# Substitutions in a Minibinder Against a Bacterial Hpt Domain

The target was a bacterial Hpt domain-containing protein.

Target sequence: MTIDNLKAYGADTDTGLSRCVGNEALYLKLVKMMIEDKNFALLENAIIEGDLNSAFEIAHALKGTTGNLALTPLYDEICEIVEPLRRREDHYDYSSQYQMILTQLHRLSEFAGL

Starting binder sequence: MSEIEELIERLRKLLRRLFRLIKENPDRTEYYKWLARFIEEVLEEIVELEEEGDESEEKIQLAKEFVENMEEEIDDIEEIVKEREESQ

Modelled complex:
């Protein structure tokens, strides 16, 4: 995993590094931990179970993690699921939006060499 | 108290708030622990800036933005937790 690989993915690495006060090793470590975050699987489980309260809290946590690291393509897809979850909308297609999130997570993992 | 010393104190207060969240919400601690680790690592960088006397205006501004972002984040988390507890 390199800063250049994350930039090629579409991450705003200048912002992410600034939030780590310029520490590249810290930034890369945190990105790896986020890619391996169990909350991605827990989000799917909450959606399948129809537990929108849990799904919202999990998605909000993922928004915070990905946003702090400036992982823009993944962050944007997570933002799309957070708003209907905040409103607890019953008719929103959460499974489709979760697949969009998973697509961006897989892209990120490929660019990171994981 | 200098500006950088004030920022350090604010981050330590945030860590205490996060540790309380971890203790009181045992089923949802993974994100709080990640965030605490993030704050601890950045706090170490800021403390080194103070110790070296490297308090350039740019570095202080970055530290200030980080502290403000984390305060907003933890405020949001606490609001969500409070709403959950009030949901009856």
């Amino acid at each position: 995993m390199t800063i250049d690989n994350l930039k090629a993915y579409g991450a705003d690495t200048d912002t992410g590094l600034s939030r780590c006060v310029g520490n590249e090793a810290l930034y890369l470590k945190l990105v790896k931990m986020m890619i391996e975050d169990k909350n991605f699987a827990l989000l799917e489980n909450a959606i399948i179970e129809g537990d929108l309260n849990s799904a919202f809290e999990i998605a909000h946590a993922l928004k915070g993690t990905t946003g702090n690291l400036a992982l823009t393509p993944l962050y944007d897809e997570i933002c799309e699921i957070v708003e209907p979850l905040r409103r607890r909308e019953d008719h929103y297609d959460y499974s489709s939006q979760y697949q969009m999130i998973l697509t961006q997570l897989h892209r990120l993992s490929e660019f990171a060499g994981l | 108290m200098s500006e950088i010393e004030e920022l350090i104190e604010r981050l330590r207060k945030l860590l205490r708030r996060l540790f309380r969240l971890i203790k009181e919400n045992p089923d949802r601690t993974e994100y709080y622990k990640w965030l605490a680790r993030f704050i601890e690592e950045v706090l170490e960088e800021i403390v080194e800036l103070e110790e070296e006397g490297d308090e350039s205006e740019e570095k202080i501004q970055l530290a200030k933005e980080f502290v403000e972002n984390m305060e907003e984040e933890i405020d949001d988390i606490e609001e969500i937790v409070k709403e959950r507890e009030e949901s009856q």

All structures and binding effects described here came from computation rather than measurement.

## Round 1: E30D+F66I

With E30D+F66I, predicted binding was essentially unchanged. In the binder's second helix, shortening the acidic side chain at position 30 traded a glancing contact with target K38 for one with target N39. In the third helix, I66 sat more closely against target R19 than phenylalanine had. Binder F38 also reached R19 but lost target N68, and binder D76 gained a hydrogen bond to target H60. These small rearrangements brought no net benefit, so the starting design remained the parent.

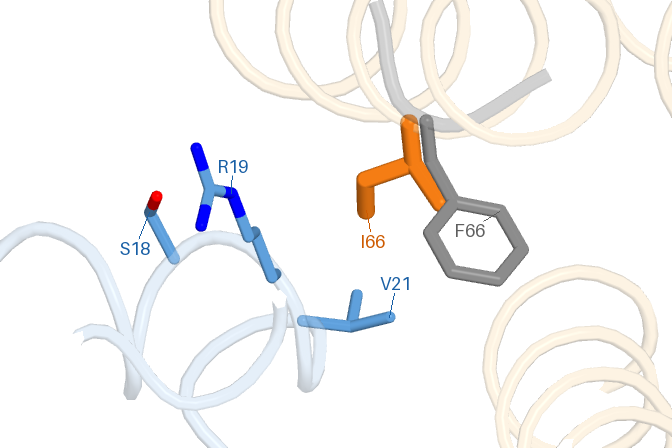
F66I is shown near target S18, R19 and V21, with the old side chain in gray, the new one in orange and target residues in blue. These views use one predicted model apiece and draw its polar contacts as dashes; a bond that most other predictions lack is treated as absent in the text.

## Round 2: L49F+N69R

L49F+N69R was predicted to bind far better and became the parent. On helix 2, L49 had only grazed V21, an exposed hydrophobic residue in a target loop, whereas the larger phenylalanine rested against it. Binder V42 also met V21, and binder F38 reached target C20.

On helix 3, R69 lay along target R19, which asparagine had hardly reached. Although their charges repel, two arginines can stack their flat guanidinium groups. Fuller coverage of this part of the target plausibly explained the gain, but neither substitution could be credited alone.

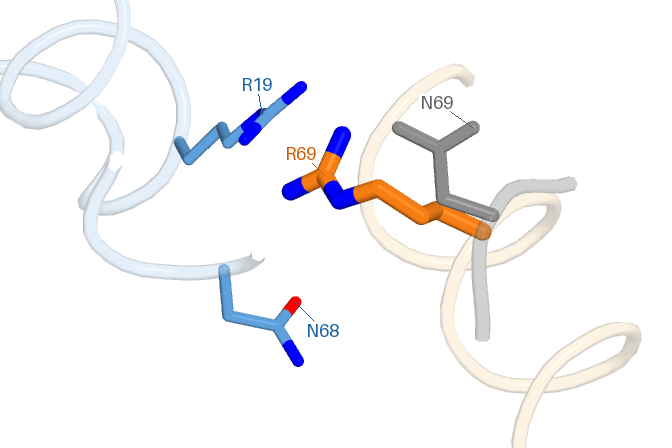
N69R is shown with target R19 and N68.

## Round 3: F38M+M70F

Predicted binding was reduced by F38M+M70F, and the parent was kept. The ring of binder F38 had spanned target R19, C20, L30 and N68, while methionine retained only R19 and L30. On helix 3, F70 made firmer contact with target N68 than methionine had, and binder R69 gained a hydrogen bond to the same residue. The added contacts perhaps could not make up for losing a broad, rigid ring at position 38.

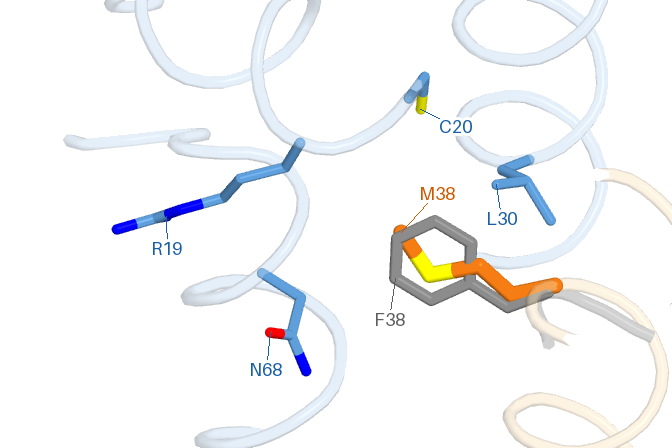
F38M is shown among target R19, C20, L30 and N68.

## Round 4: E41R+F66L

The pair E41R+F66L ranked far lower than the parent and was dropped. Binder E41, on helix 2, had touched target L26 and formed a salt bridge with target K29. Arginine kept the L26 contact but placed a positive charge beside the lysine. Binder W34 also lost target M33, and binder F38 lost target C20. Since position 66 only skimmed target R19 before and after, the charge reversal was the likelier cause.

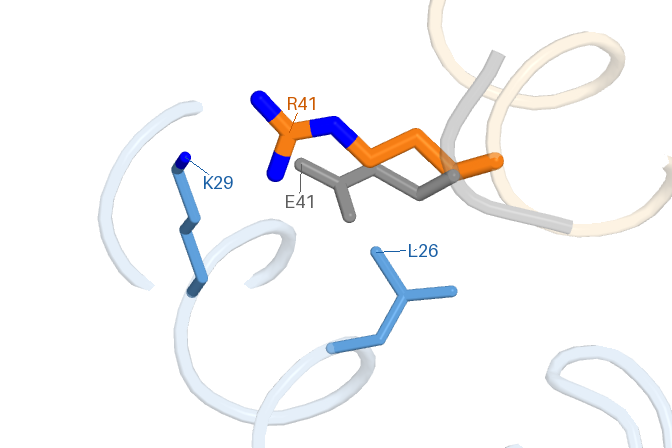
E41R is shown beside target L26 and K29.

## Round 5: E85N

E85N made no appreciable difference to predicted binding. Position 85 lay near the end of the binder's third helix, where neither glutamate nor asparagine had a lasting contact with the target. Removing a charge there apparently mattered little, and the parent stayed.

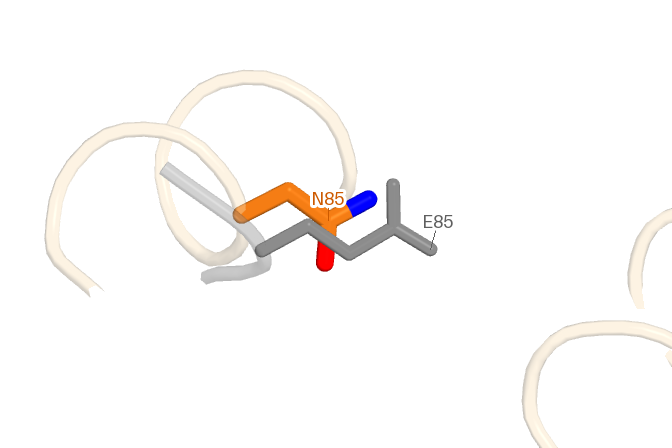
E85N is shown with no target residue near enough to be drawn.

## Round 6: V42L+I80Y

Together, V42L+I80Y were expected to hurt binding greatly and were not kept. Leucine extended the reach of binder position 42 from target V21 to C20 and L26 as well. On helix 3, however, I80 had nestled against target F56, E57 and H60, and tyrosine held none of these contacts. Binder R28 also lost its hydrogen bond to target S54, and binder W34 lost target M33. A reasonable inference was that tyrosine did not fit a site suited to a compact hydrophobic side chain, although leucine may have contributed.

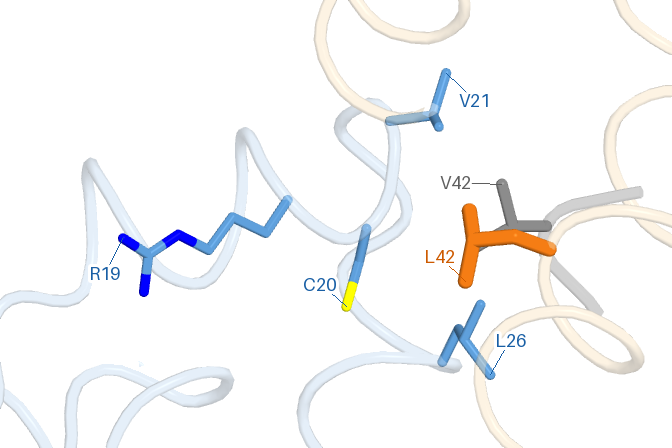
V42L is shown with target R19, C20, V21 and L26.

## Round 7: L62T

After L62T, predicted binding stayed about level. Binder L62, on helix 3, had touched target S18 and V21. The smaller, more polar threonine gave up S18 but kept V21, suggesting that the serine contact contributed little. The parent retained leucine.

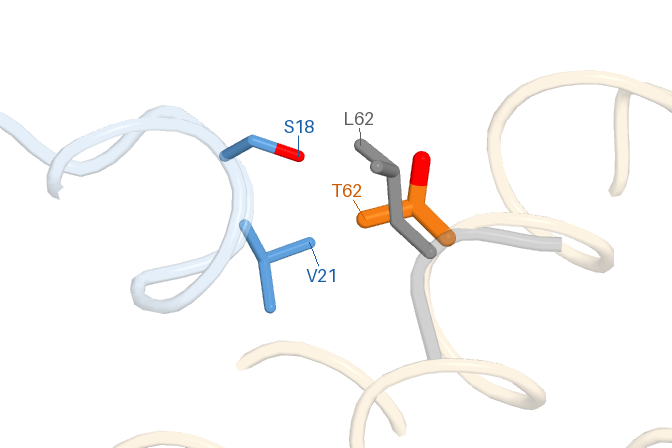
L62T is shown next to target S18 and V21.

## Round 8: L62Y+R69D

L62Y+R69D was predicted to diminish binding sharply, so the parent stood. Binder Y62 touched target S18 and V21, just as leucine had. Binder D69 replaced the arginine pairing with a salt bridge to target R19, which looked favorable by charge alone.

Elsewhere, binder R28, W34 and F38 lost their contacts with target S54, M33 and C20, respectively. The short aspartate may have covered R19 poorly, or the bulky tyrosine may have disturbed the fit. Either way, a new salt bridge did not guarantee a better design.

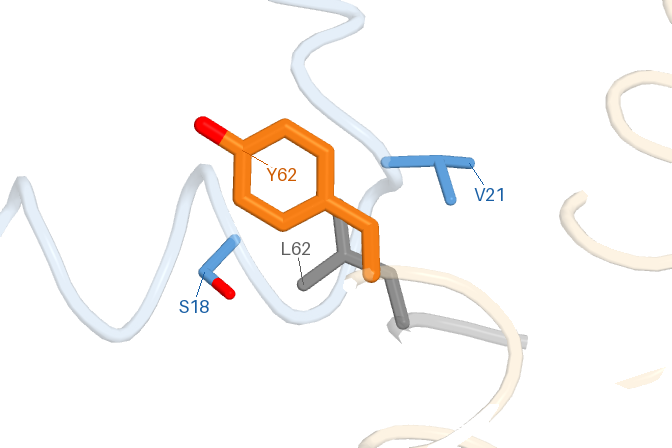
L62Y is shown next to target S18 and V21.

## Round 9: F38D+V42T+R84Y

The design carrying F38D+V42T+R84Y was predicted to bind much worse and was set aside. Binder D38 kept only target L30 from the ring's former partners, putting a charge against a hydrophobic surface. Binder T42 still met target V21, but with a more polar side chain. On helix 3, Y84 touched target N53 and E57 without the salt bridge that arginine had made to E57.

Binder E45 also lost its hydrogen bond to target N23, while binder R69 gained one to the backbone of target R19. Each substitution had a plausible cost, and their shares could not be separated.

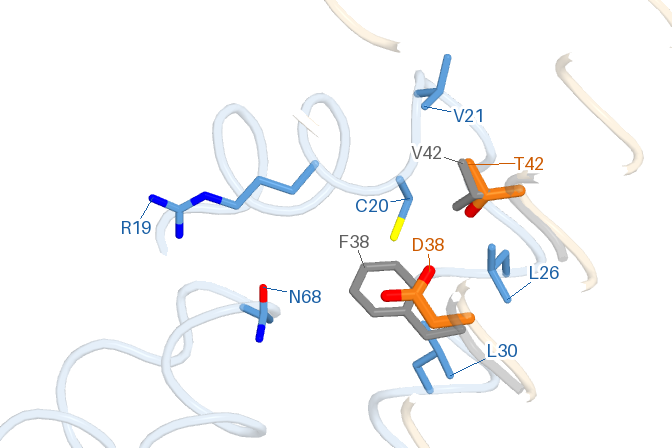
F38D and V42T are shown with target R19, C20, V21, L26, L30 and N68.

## Round 10: E41L+R69M

E41L+R69M ranked lower, leaving the parent in place. Binder L41 kept contact with target L26 but could not form the salt bridge to target K29. Binder M69 still lay against target R19, now without charge repulsion. The hydrogen bond from binder R28 to target S54 disappeared, as did the contact of binder F38 with target C20. The decline could have come from losing the salt bridge, the guanidinium group at 69, or both.

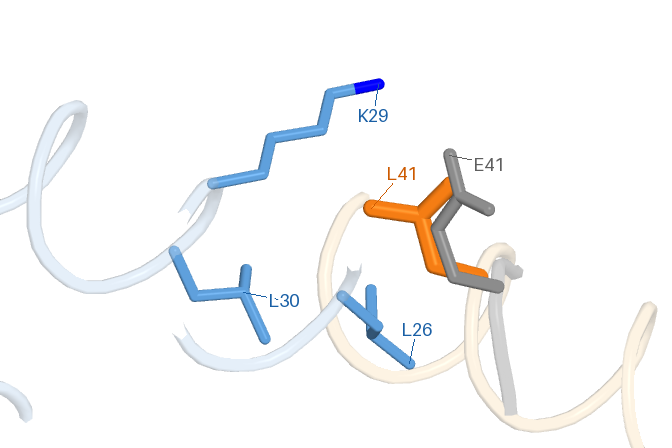
E41L is shown with target L26, K29 and L30.

## Round 11: W34F+F38Y+E41L

Predicted binding was improved by W34F+F38Y+E41L, which became the parent. All three positions lay on binder helix 2. F34 kept target T65 and L69 but gave up the larger tryptophan's contacts with target L30, M33 and N68. Y38 retained a ring against target L30 and N68 and formed a hydrogen bond to the backbone of target R19, something phenylalanine's side chain could not do. L41 traded the salt bridge for nonpolar contact with target K29 and L30 while keeping L26.

Binder Y31 and R69 also gained hydrogen bonds to target N68. Because E41L had appeared in the lower-ranked design of round 10, its value may have depended on its neighbors, or the other substitutions may have outweighed its cost.

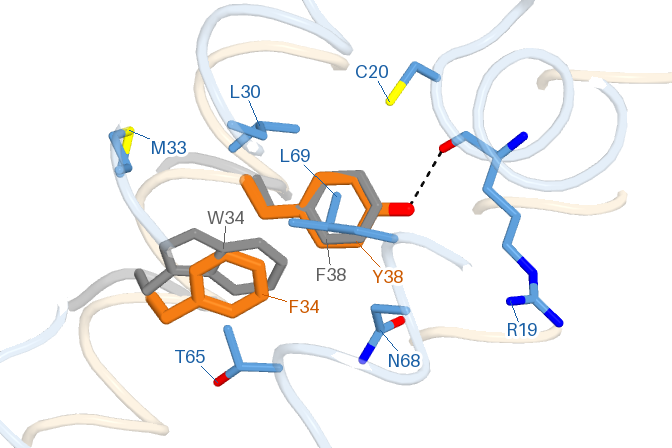
W34F and F38Y are shown with target R19, C20, L30, M33, T65, N68 and L69.

## Round 12: E30R+F34H+F66Y

E30R+F34H+F66Y was expected neither to help nor to hurt much, and the parent was retained. Binder R30 removed an acidic group near target D37 and touched target L42 instead of N39. The more polar H34 left target T65 and L69 for M33 and D37, while binder Y66 made closer contact with target R19.

The binder also shifted on the target, with its Y31 moving from target A61, G64 and N68 to N39, E57 and I58. One set of contacts seemed to have replaced another of similar worth.

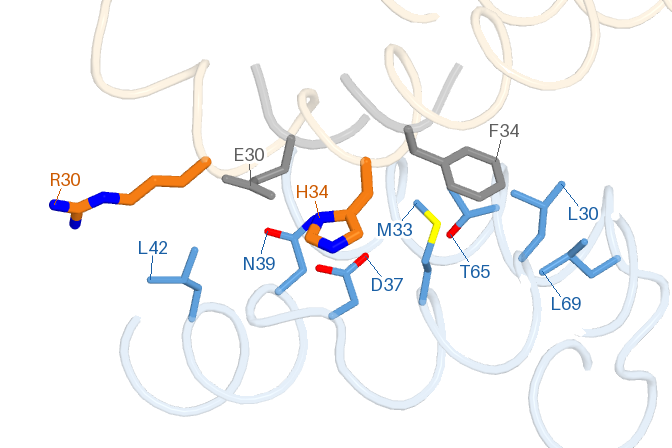
F34H and E30R are shown with target L30, M33, D37, N39, L42, T65 and L69.

## Round 13: R37N+L41E+R69W

With R37N+L41E+R69W, predicted binding was greatly reduced, and none of these was carried forward. On helix 2, N37 removed a positive charge near target K29 but only brushed target M33, which arginine had contacted well. Binder E41 restored the K29 salt bridge at the expense of target L30. Binder W69 touched target R19 and N68 and kept the hydrogen bond to N68.

Binder Y31 lost its own bond to N68, and binder F34 lost target L69 while gaining L30 and M33. The contacts did not readily explain so large a drop, but tidier charge pairing was again insufficient.

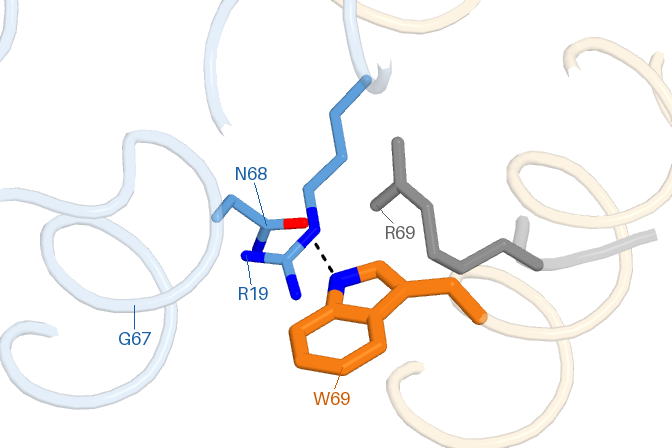
R69W is shown near target R19, G67 and N68.

## Round 14: V42I

V42I ranked about level with the parent and was not adopted. Isoleucine at binder position 42 kept target V21 and added C20 and L26, the same partners leucine had reached in round 6. The site thus tolerated a slightly larger side chain without rewarding it, which lent some support to I80Y as the main problem in that round.

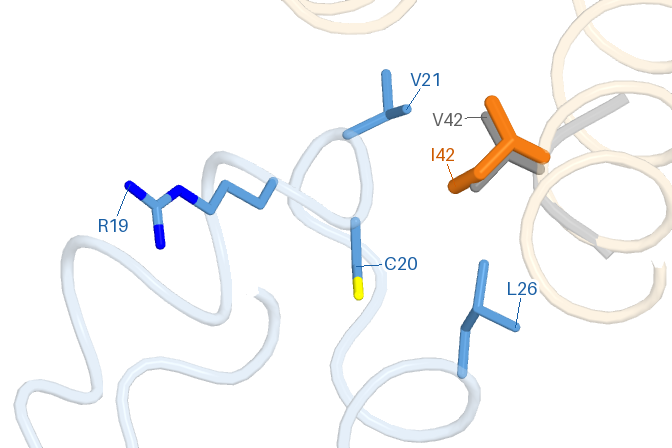
V42I is shown with target R19, C20, V21 and L26.

## Round 15: F49M

Predicted binding was practically unchanged by F49M, so phenylalanine stayed. Methionine only grazed target V21, and binder V42 and E45 lost their contacts with it too. A ring at binder position 49 was therefore dispensable in this parent. This hinted that N69R had mattered in round 2, though the surrounding residues had since changed.

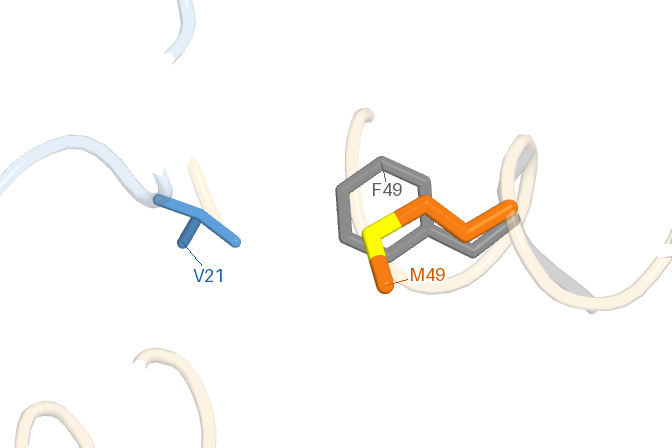
F49M is shown beside target V21.

## Round 16: E73Q

E73Q was predicted to boost binding and became the parent. On binder helix 3, glutamate had made no persistent target contact, whereas glutamine formed a hydrogen bond to target N68. The two side chains are similar in size, but the neutral amide can donate as well as accept hydrogen bonds and costs less to remove from water.

Binder E30 also moved against target K38 and L42 and made a backbone hydrogen bond to target N39, while binder Y31 lost target A61. The gain belonged to this single substitution, probably through the new bond to N68 and the accompanying adjustment.

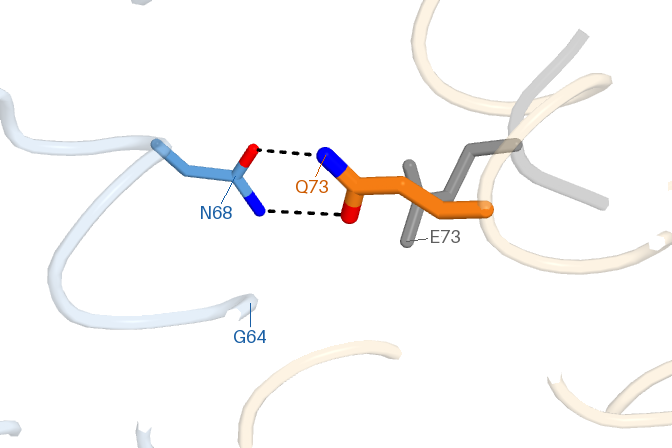
E73Q is shown with target G64 and N68.

## The best design and what the predictions favored

The best design carried W34F+F38Y+E41L+L49F+N69R+E73Q. It was predicted to bind far better than the starting design, with a confidently modelled interface.

Final binder sequence: MSEIEELIERLRKLLRRLFRLIKENPDRTEYYKFLARYIELVLEEIVEFEEEGDESEEKIQLAKEFVERMEEQIDDIEEIVKEREESQ

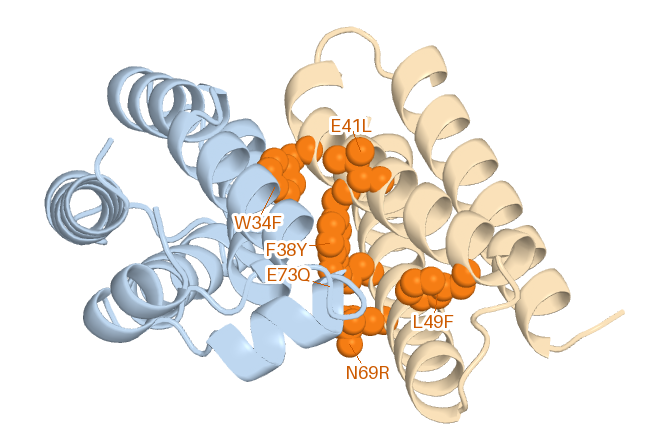
The whole final complex is shown with the target in pale blue, the binder in pale orange and side chains that differ from the start as orange spheres.

On binder helix 2, the predictions favored aromatic rings over the target's hydrophobic surface. F34 met target L30, M33, M34, T65 and L69, while Y38 combined contact with target L30 and N68 with a hydrogen bond to the backbone of target R19. Binder L41 covered target L26. Hydrophobic residues at binder positions 42, 46, 49 and 62 surrounded target V21, with some latitude at 42, 49 and 62, and binder E45 formed a hydrogen bond to target N23.

On helix 3, the clearest preference was for glutamine over glutamate at 73, facing target N68. Arginine at 69 was favored despite its neighbor, target R19, although every replacement there came with other substitutions. Farther along, the compact I80 sat against target F56, E57 and H60, and binder R28 and R84 both formed salt bridges with E57.

The choices to avoid, all inferred from combined substitutions, were losing the ring at binder position 38, placing a positive charge at 41 beside target K29, and putting tyrosine at 80. Overall, the predictions favored well-fitted side chains and neutral hydrogen bonds over changes that simply paired opposite charges.